A nanobody against a Chloroflexota response regulator

The target was a response regulator from Chloroflexota bacterium: MATIVFCEDQGVVRELIWVAMKPTPHLIKVAADGQEGLELIVRMRPQLIVTDVVMPRMGGFKLAAAVRHAASLRHIPIVFMTASLQPDEIGQFAAHGAIAHIAKPFSPNELRETISDVLTGTRQHMDARFATVR

The starting nanobody, numbered sequentially like the target, was: QVQLQESGGGLVQAGGSLRLSCAVSGITFSASNFYWYRQAPGKQRELVAIILTDGGTIYADSAKGRFTISRDNTKNTVYLQMDNLKPEDTAVYYCNAEYRNFFYWGQGTQVTVSS

Structure prediction before any mutation:
Amino acid sequence: MATIVFCEDQGVVRELIWVAMKPTPHLIKVAADGQEGLELIVRMRPQLIVTDVVMPRMGGFKLAAAVRHAASLRHIPIVFMTASLQPDEIGQFAAHGAIAHIAKPFSPNELRETISDVLTGTRQHMDARFATVR
Amino acid sequence: QVQLQESGGGLVQAGGSLRLSCAVSGITFSASNFYWYRQAPGKQRELVAIILTDGGTIYADSAKGRFTISRDNTKNTVYLQMDNLKPEDTAVYYCNAEYRNFFYWGQGTQVTVSS
């Protein structure tokens, strides 16, 4: 069981996340933007952050930067959800410290498989500048 | 276990050349996209070049015309040929693999360009 914070501004996608994760043993919190997401992350200290890139008030890149700046949070793995398939945009996810990305639209199975892979394999995905998450 | 091991960094005079290598194991090399990044002291990590599974390449403006990314699927190795080096190219260079939507990092190799 892990605590996972999702950040997604589109209500339909938030409902898909809830449906996809309902059969899992994980504790799920879903924020509507990066500001709410950061508040949840500070409070709950999740094992995984999954965030959209484009959101009102605070986007995913700014959220990731805030997490990576804080010593107590910088080890938490981050996955970006995105509609973009452009390789240079995908490369910016890695530059902002993401361990993986998920293309939108995704199925419930695709989401669960990515979550499972991150939670079981995070030590091997992180570089030396980002602490291993357990 | 995924491993990326960069090599070929060092000290070079401005106007000189270096070739970086990234030896890759633990993933399906031919099914991976590869990226080179660099990070200078006190700067954010920046993308330099991309090579896709089909051999397609994309370069950052700072690298275009001077740097060449390549891959050798028989040796499971990615290269960055850096020509006409400038002091502003001084940074730690990181190899990155994107395999099945996950990112894997090397440890980095230092490139220092003196005037």

All structures and binding outcomes here were predicted from models of the complex, and none was measured.

1. Swapping F to R at position 103, in the nanobody's CDR3, was predicted to diminish binding sharply. F103 had nestled among target I90, F93, A94, A98, I99, A100 and H101, and its backbone had hydrogen-bonded to that of I99. The mutant could not be placed reliably on the target, probably because this largely nonpolar pocket offered little to a charged side chain.

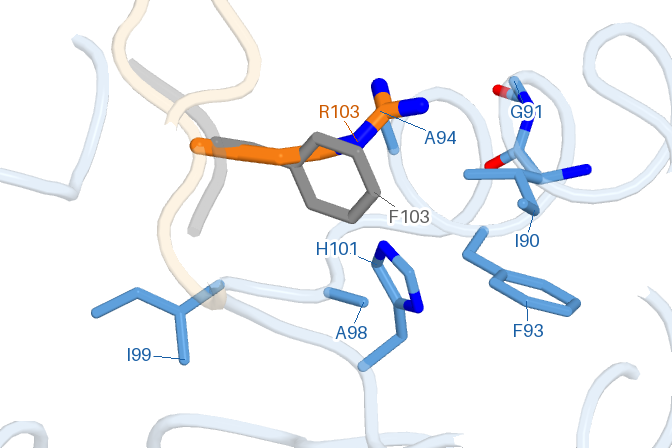
F to R at 103, overlaid on the earlier pose near target I90, F93 and I99, with the old side chain gray, the new orange and target residues blue. In every panel, a dashed line is a polar contact in that particular model; some don't hold up in repeat predictions, and the text doesn't count them.

2. The mutant with Y to W at position 35, in CDR1, and F to V at position 103 was expected to be a much weaker binder. Y35 had lain against target G91, where a glycine lets a ring approach the helix closely. No dependable binding mode emerged. Tryptophan may have crowded that spot, or valine may have underfilled the pocket.

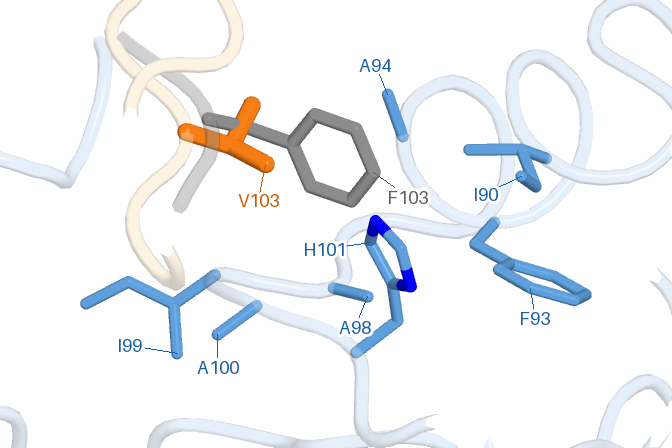
F to V at 103, overlaid on the earlier pose beside target I90, F93 and A94.

3. Combining F to Y at position 102 with F to W at position 103 was strongly disfavored by the calculation. F102, also in CDR3, had touched target I99, A100, D117, V118 and H125. Both replacements were aromatic, yet the mutant's placement was uncertain, suggesting that an added hydroxyl or a larger ring system fitted poorly.

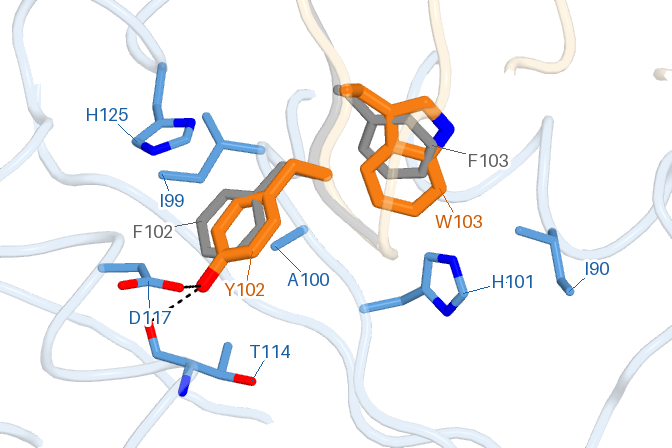
F to Y at 102 and F to W at 103, with target I90, I99, D117 and H125.

4. Together, Y to V at position 35 and E to R at position 98 came out far behind in the prediction. E98, in CDR3, had hydrogen-bonded to target H101. The swaps reversed that residue's charge and removed the ring over target G91. Either might explain why the model found no convincing arrangement.

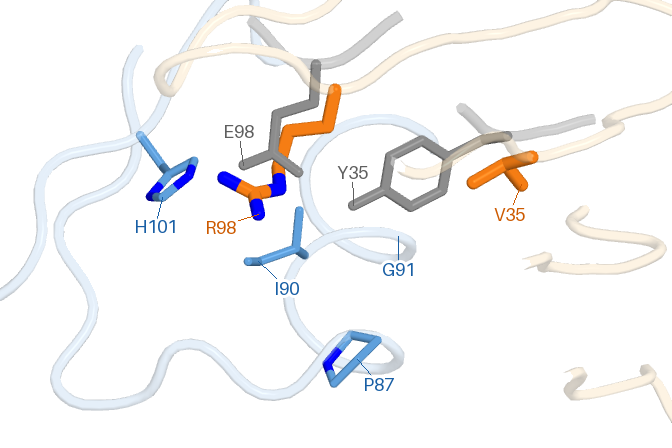
Y to V at 35 and E to R at 98, near target G91 and H101.

5. The pairing of Y to S at position 35 with N to E at position 101 was predicted to be very damaging. The nanobody's N101, in CDR3, had rested against target H101, joined to it backbone to backbone. Glutamate could in principle have kept that bond, but it added length and charge, while serine gave up the ring at 35. The resulting complex was too uncertain to separate these effects.

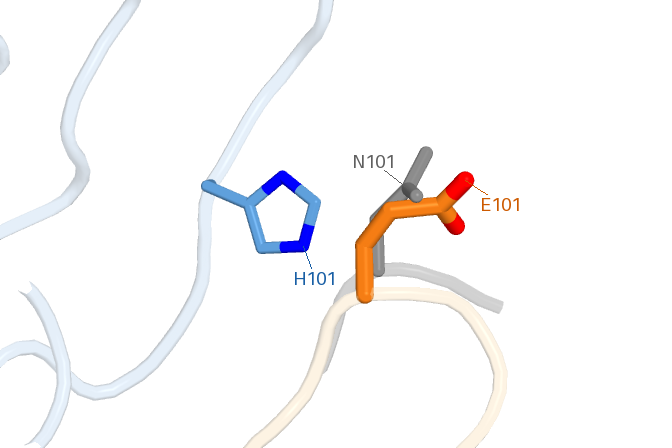
N to E at 101, beside target H101.

6. With N to S at position 101 and F to S at position 102, the mutant was expected to be a weaker binder. Its position on the target was unresolved. A small, polar serine could hardly have covered target I99, A100 and V118 as F102 had, although the neighboring swap may also have contributed.

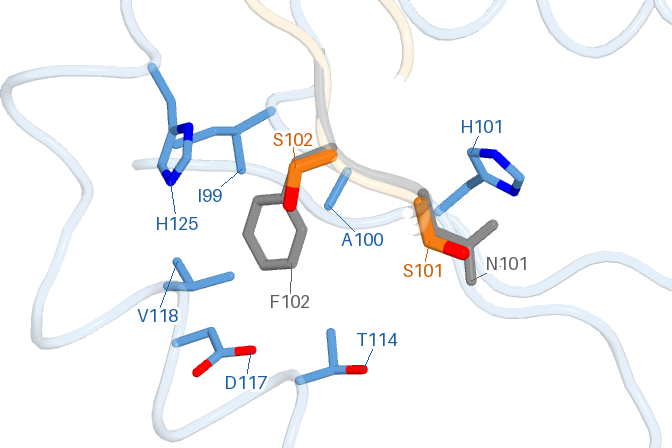
N to S at 101 and F to S at 102, overlaid on the earlier pose near target I99, H101 and V118.

7. A lone swap of Y to P at position 35 was heavily disfavored by the calculation. No trustworthy complex was obtained. Proline removed the ring that had covered target G91 and, lacking a backbone NH, may also have disturbed the nanobody's own strand.

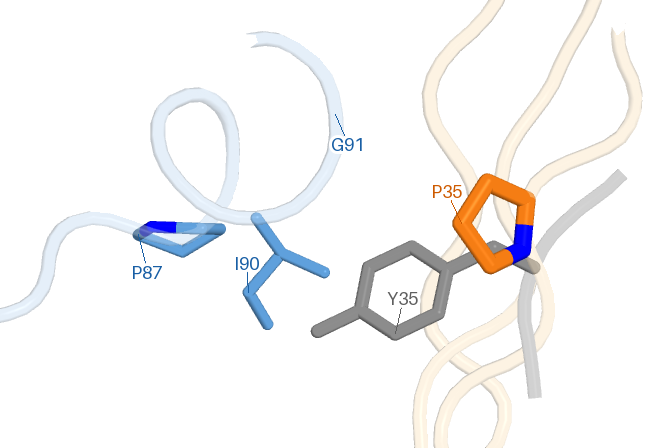
Y to P at 35, with target P87, I90 and G91.

8. Changing L to F at position 52, in CDR2, was predicted to diminish binding greatly. L52 had made a nonpolar contact with target P87. Phenylalanine was also hydrophobic, but the mutant had no well-defined placement, hinting that this site was sensitive to size and shape.

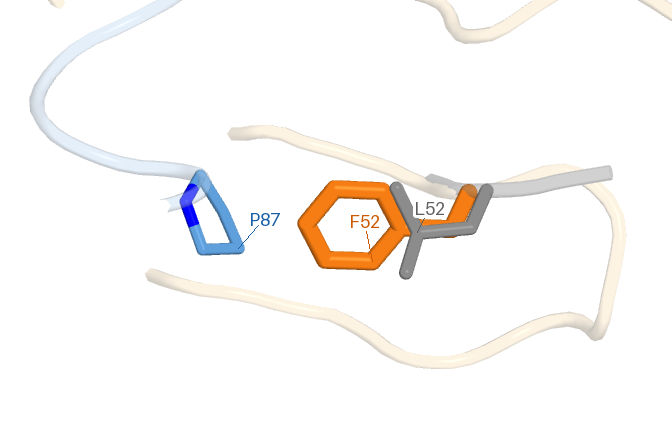
L to F at 52, beside target P87.

9. The swap of E to D at position 98 was predicted to boost binding greatly. D98 kept both the packing and the hydrogen bond with target H101. Elsewhere, the nanobody's Y35 gained a hydrogen bond to the backbone of target P87, and its F102 reached target T114. The shorter acid may have let the surfaces settle together more comfortably. This mutant became the current lead.

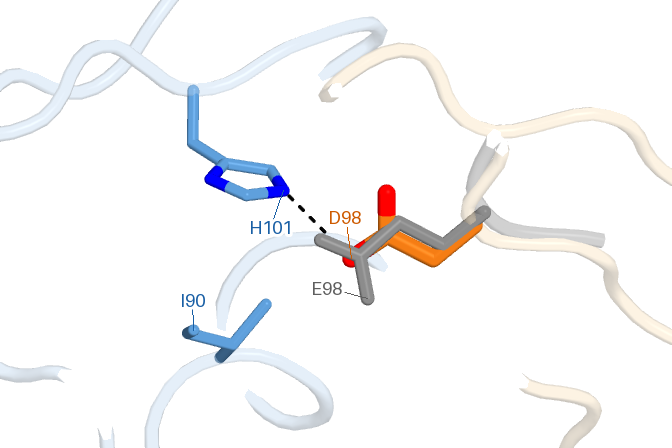
E to D at 98, near target I90 and H101.

10. Introducing I to K at position 58, in CDR2, with D to Y at position 98 was predicted to be advantageous. I58 had touched target P87, whereas K58 formed a salt bridge with the acidic target D88. Y98 traded the hydrogen bond to target H101 for packing against target I90. The nanobody's Y35 also leaned on target P87, and its N101 hydrogen-bonded to target E110. Neither swap could be credited alone, and both passed into the current lead.

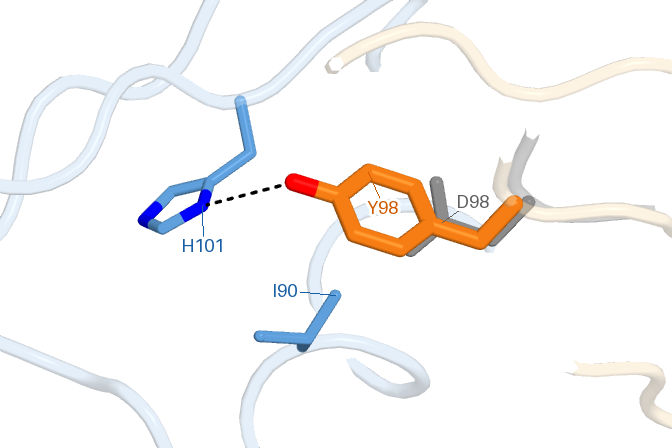
D to Y at 98, with target I90 and H101.

11. The mutant carrying L to G at position 52 and F to W at position 103 fell far behind the current lead in the prediction. G52 lost hold of target P87, while W103 retained all of phenylalanine's partners. The nanobody's Y37 stopped packing against target G91, and its N101 lost the bond to target E110. The missing leucine was a plausible cause, but the larger ring could also have shifted the fit.

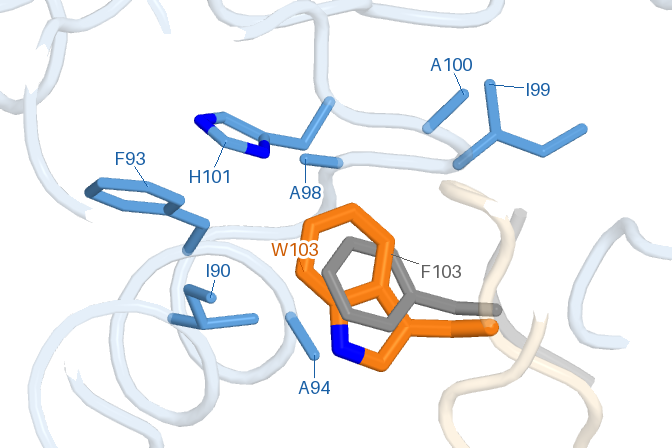
F to W at 103, among target I90, F93, A94 and I99.

12. Swapping N to D at position 101 and F to Y at position 102 was expected to give a far weaker binder. D101 kept the backbone bond with target H101 but lost the hydrogen bond to target E110, which would tend to repel another acid. F102 had contacted target I99, A100, T114, D117 and V118, but Y102 retained only A100, perhaps because its hydroxyl was hard to accommodate. The nanobody's F103 also slipped away from target H101.

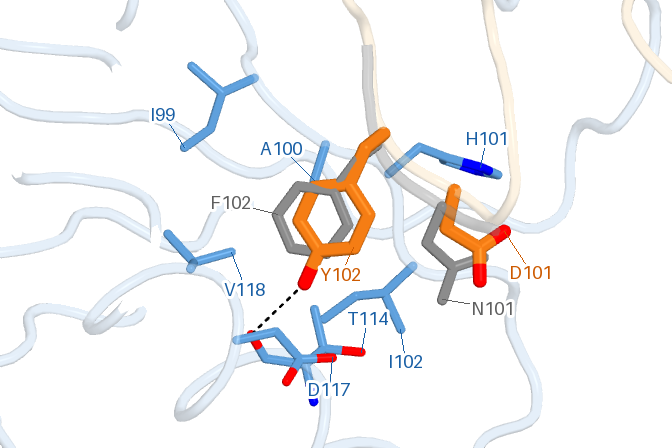
N to D at 101 and F to Y at 102, near target A100, H101, T114 and V118.

13. On its own, Y to M at position 35 was predicted to be highly damaging. In the current lead, Y35 had packed against target P87 and G91 and hydrogen-bonded to the P87 backbone. Flexible methionine offered neither a flat ring nor a hydroxyl, which may be why the model could not settle on a complex.

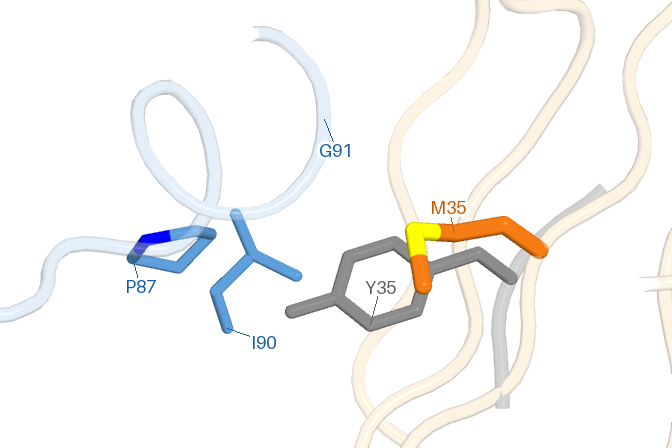
Y to M at 35, beside target P87 and G91.

14. The combination of Y to S at position 98 and Y to N at position 104, both in CDR3, was disfavored by the calculation. Y98 had packed against target I90 and Y104 against target H125. S98 only grazed target I90 and H101, and N104 found no lasting partner. The nanobody's Y35 packing on target P87 and its N101 bond to target E110 disappeared too. The smaller side chains probably left too little surface in contact.

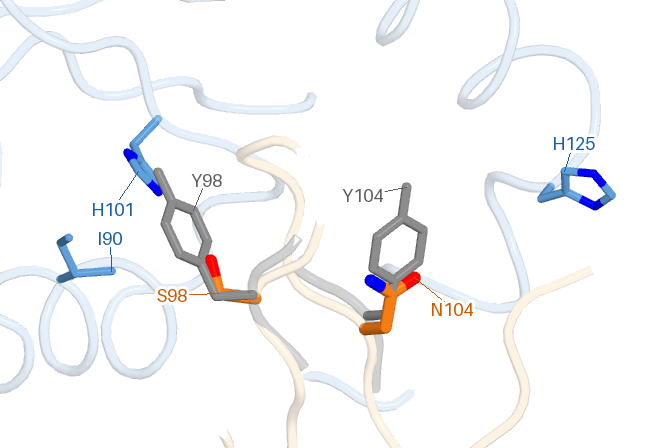
Y to S at 98 and Y to N at 104, with target I90, H101 and H125.

15. Making K to R at position 58 and Y to D at position 98 was expected to yield a stronger binder. D98 left target I90 and restored the hydrogen bond to target H101. R58 gave up the salt bridge and merely brushed target P87 and D88, while the nanobody's Y35 no longer packed on target P87 and its N101 released target E110. The contacts did not readily explain the gain. Both swaps entered the current lead.

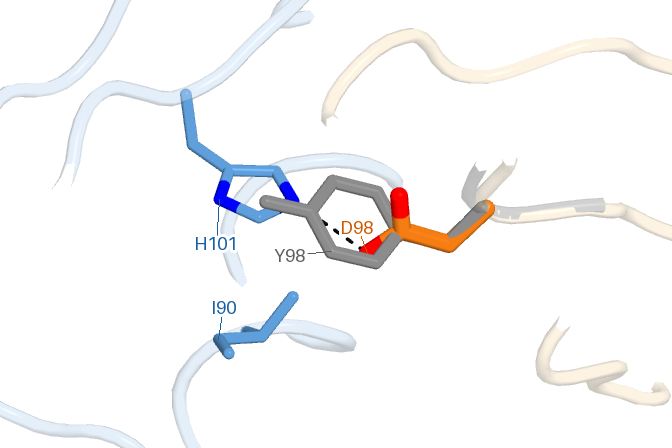
Y to D at 98, near target I90 and H101.

16. The mutant with Y to F at position 35 and Y to V at position 104 came out far behind in the prediction. F35 still covered target G91, but V104 lost the contact that Y104 had made with target H125. The nanobody's W105 also lost its packing and hydrogen bond with target D127, though an unfavorable approach between its R45 and target R129 disappeared. These losses pointed toward position 104, without ruling out the missing hydroxyl at 35.

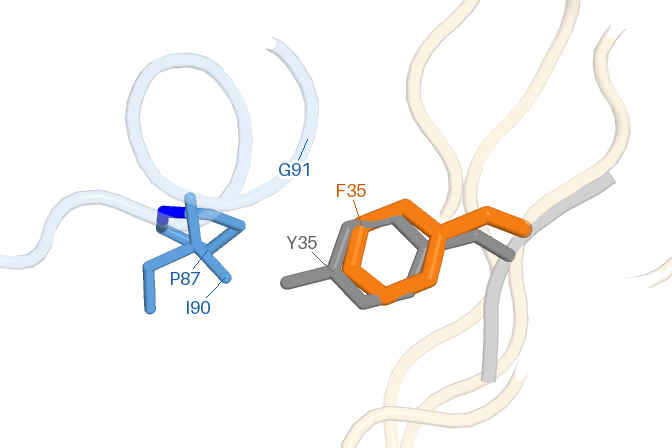
Y to F at 35, with target P87, I90 and G91.

The best design was mutant 15, which differed from the start by I to R at position 58 and E to D at position 98 and was expected to be a much stronger binder: QVQLQESGGGLVQAGGSLRLSCAVSGITFSASNFYWYRQAPGKQRELVAIILTDGGTRYADSAKGRFTISRDNTKNTVYLQMDNLKPEDTAVYYCNADYRNFFYWGQGTQVTVSS

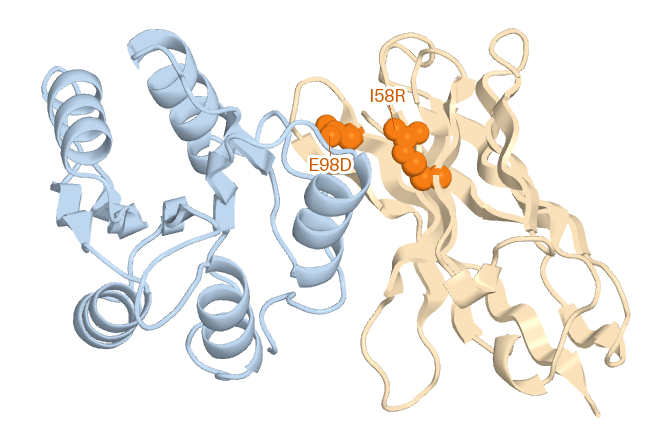
The whole final complex, with the target pale blue, the nanobody pale orange and side chains differing from the start as orange spheres.

Against this target, the predictions favored an interface built around CDR3. The nanobody's F103 filled the nonpolar pocket around target I90, F93 and A94, and its F102 covered target A100, T114 and V118. Backbone bonds from nanobody positions 101 and 103 to target H101 and I99 held the loop in place. At 98, a short acid facing target H101 gave the clearest gain from a single swap, although tyrosine also appeared in an improved mutant. Position 58, near target D88, accepted a basic residue, but a salt bridge was not required.

Around that core, the predictions favored keeping the nanobody's Y35 over target G91, its medium-sized L52 against target P87 and its Y104 against target H125. Framework Y37 and W105, never varied, added hydrogen bonds to the target G91 backbone and to target D127. The clearest swaps to avoid were arginine at 103, proline or methionine at 35 and phenylalanine at 52. Acids at 101, arginine at 98 and other replacements at 35, 52, 102, 103 and 104 were disfavored only in pairs, so their individual costs remained uncertain.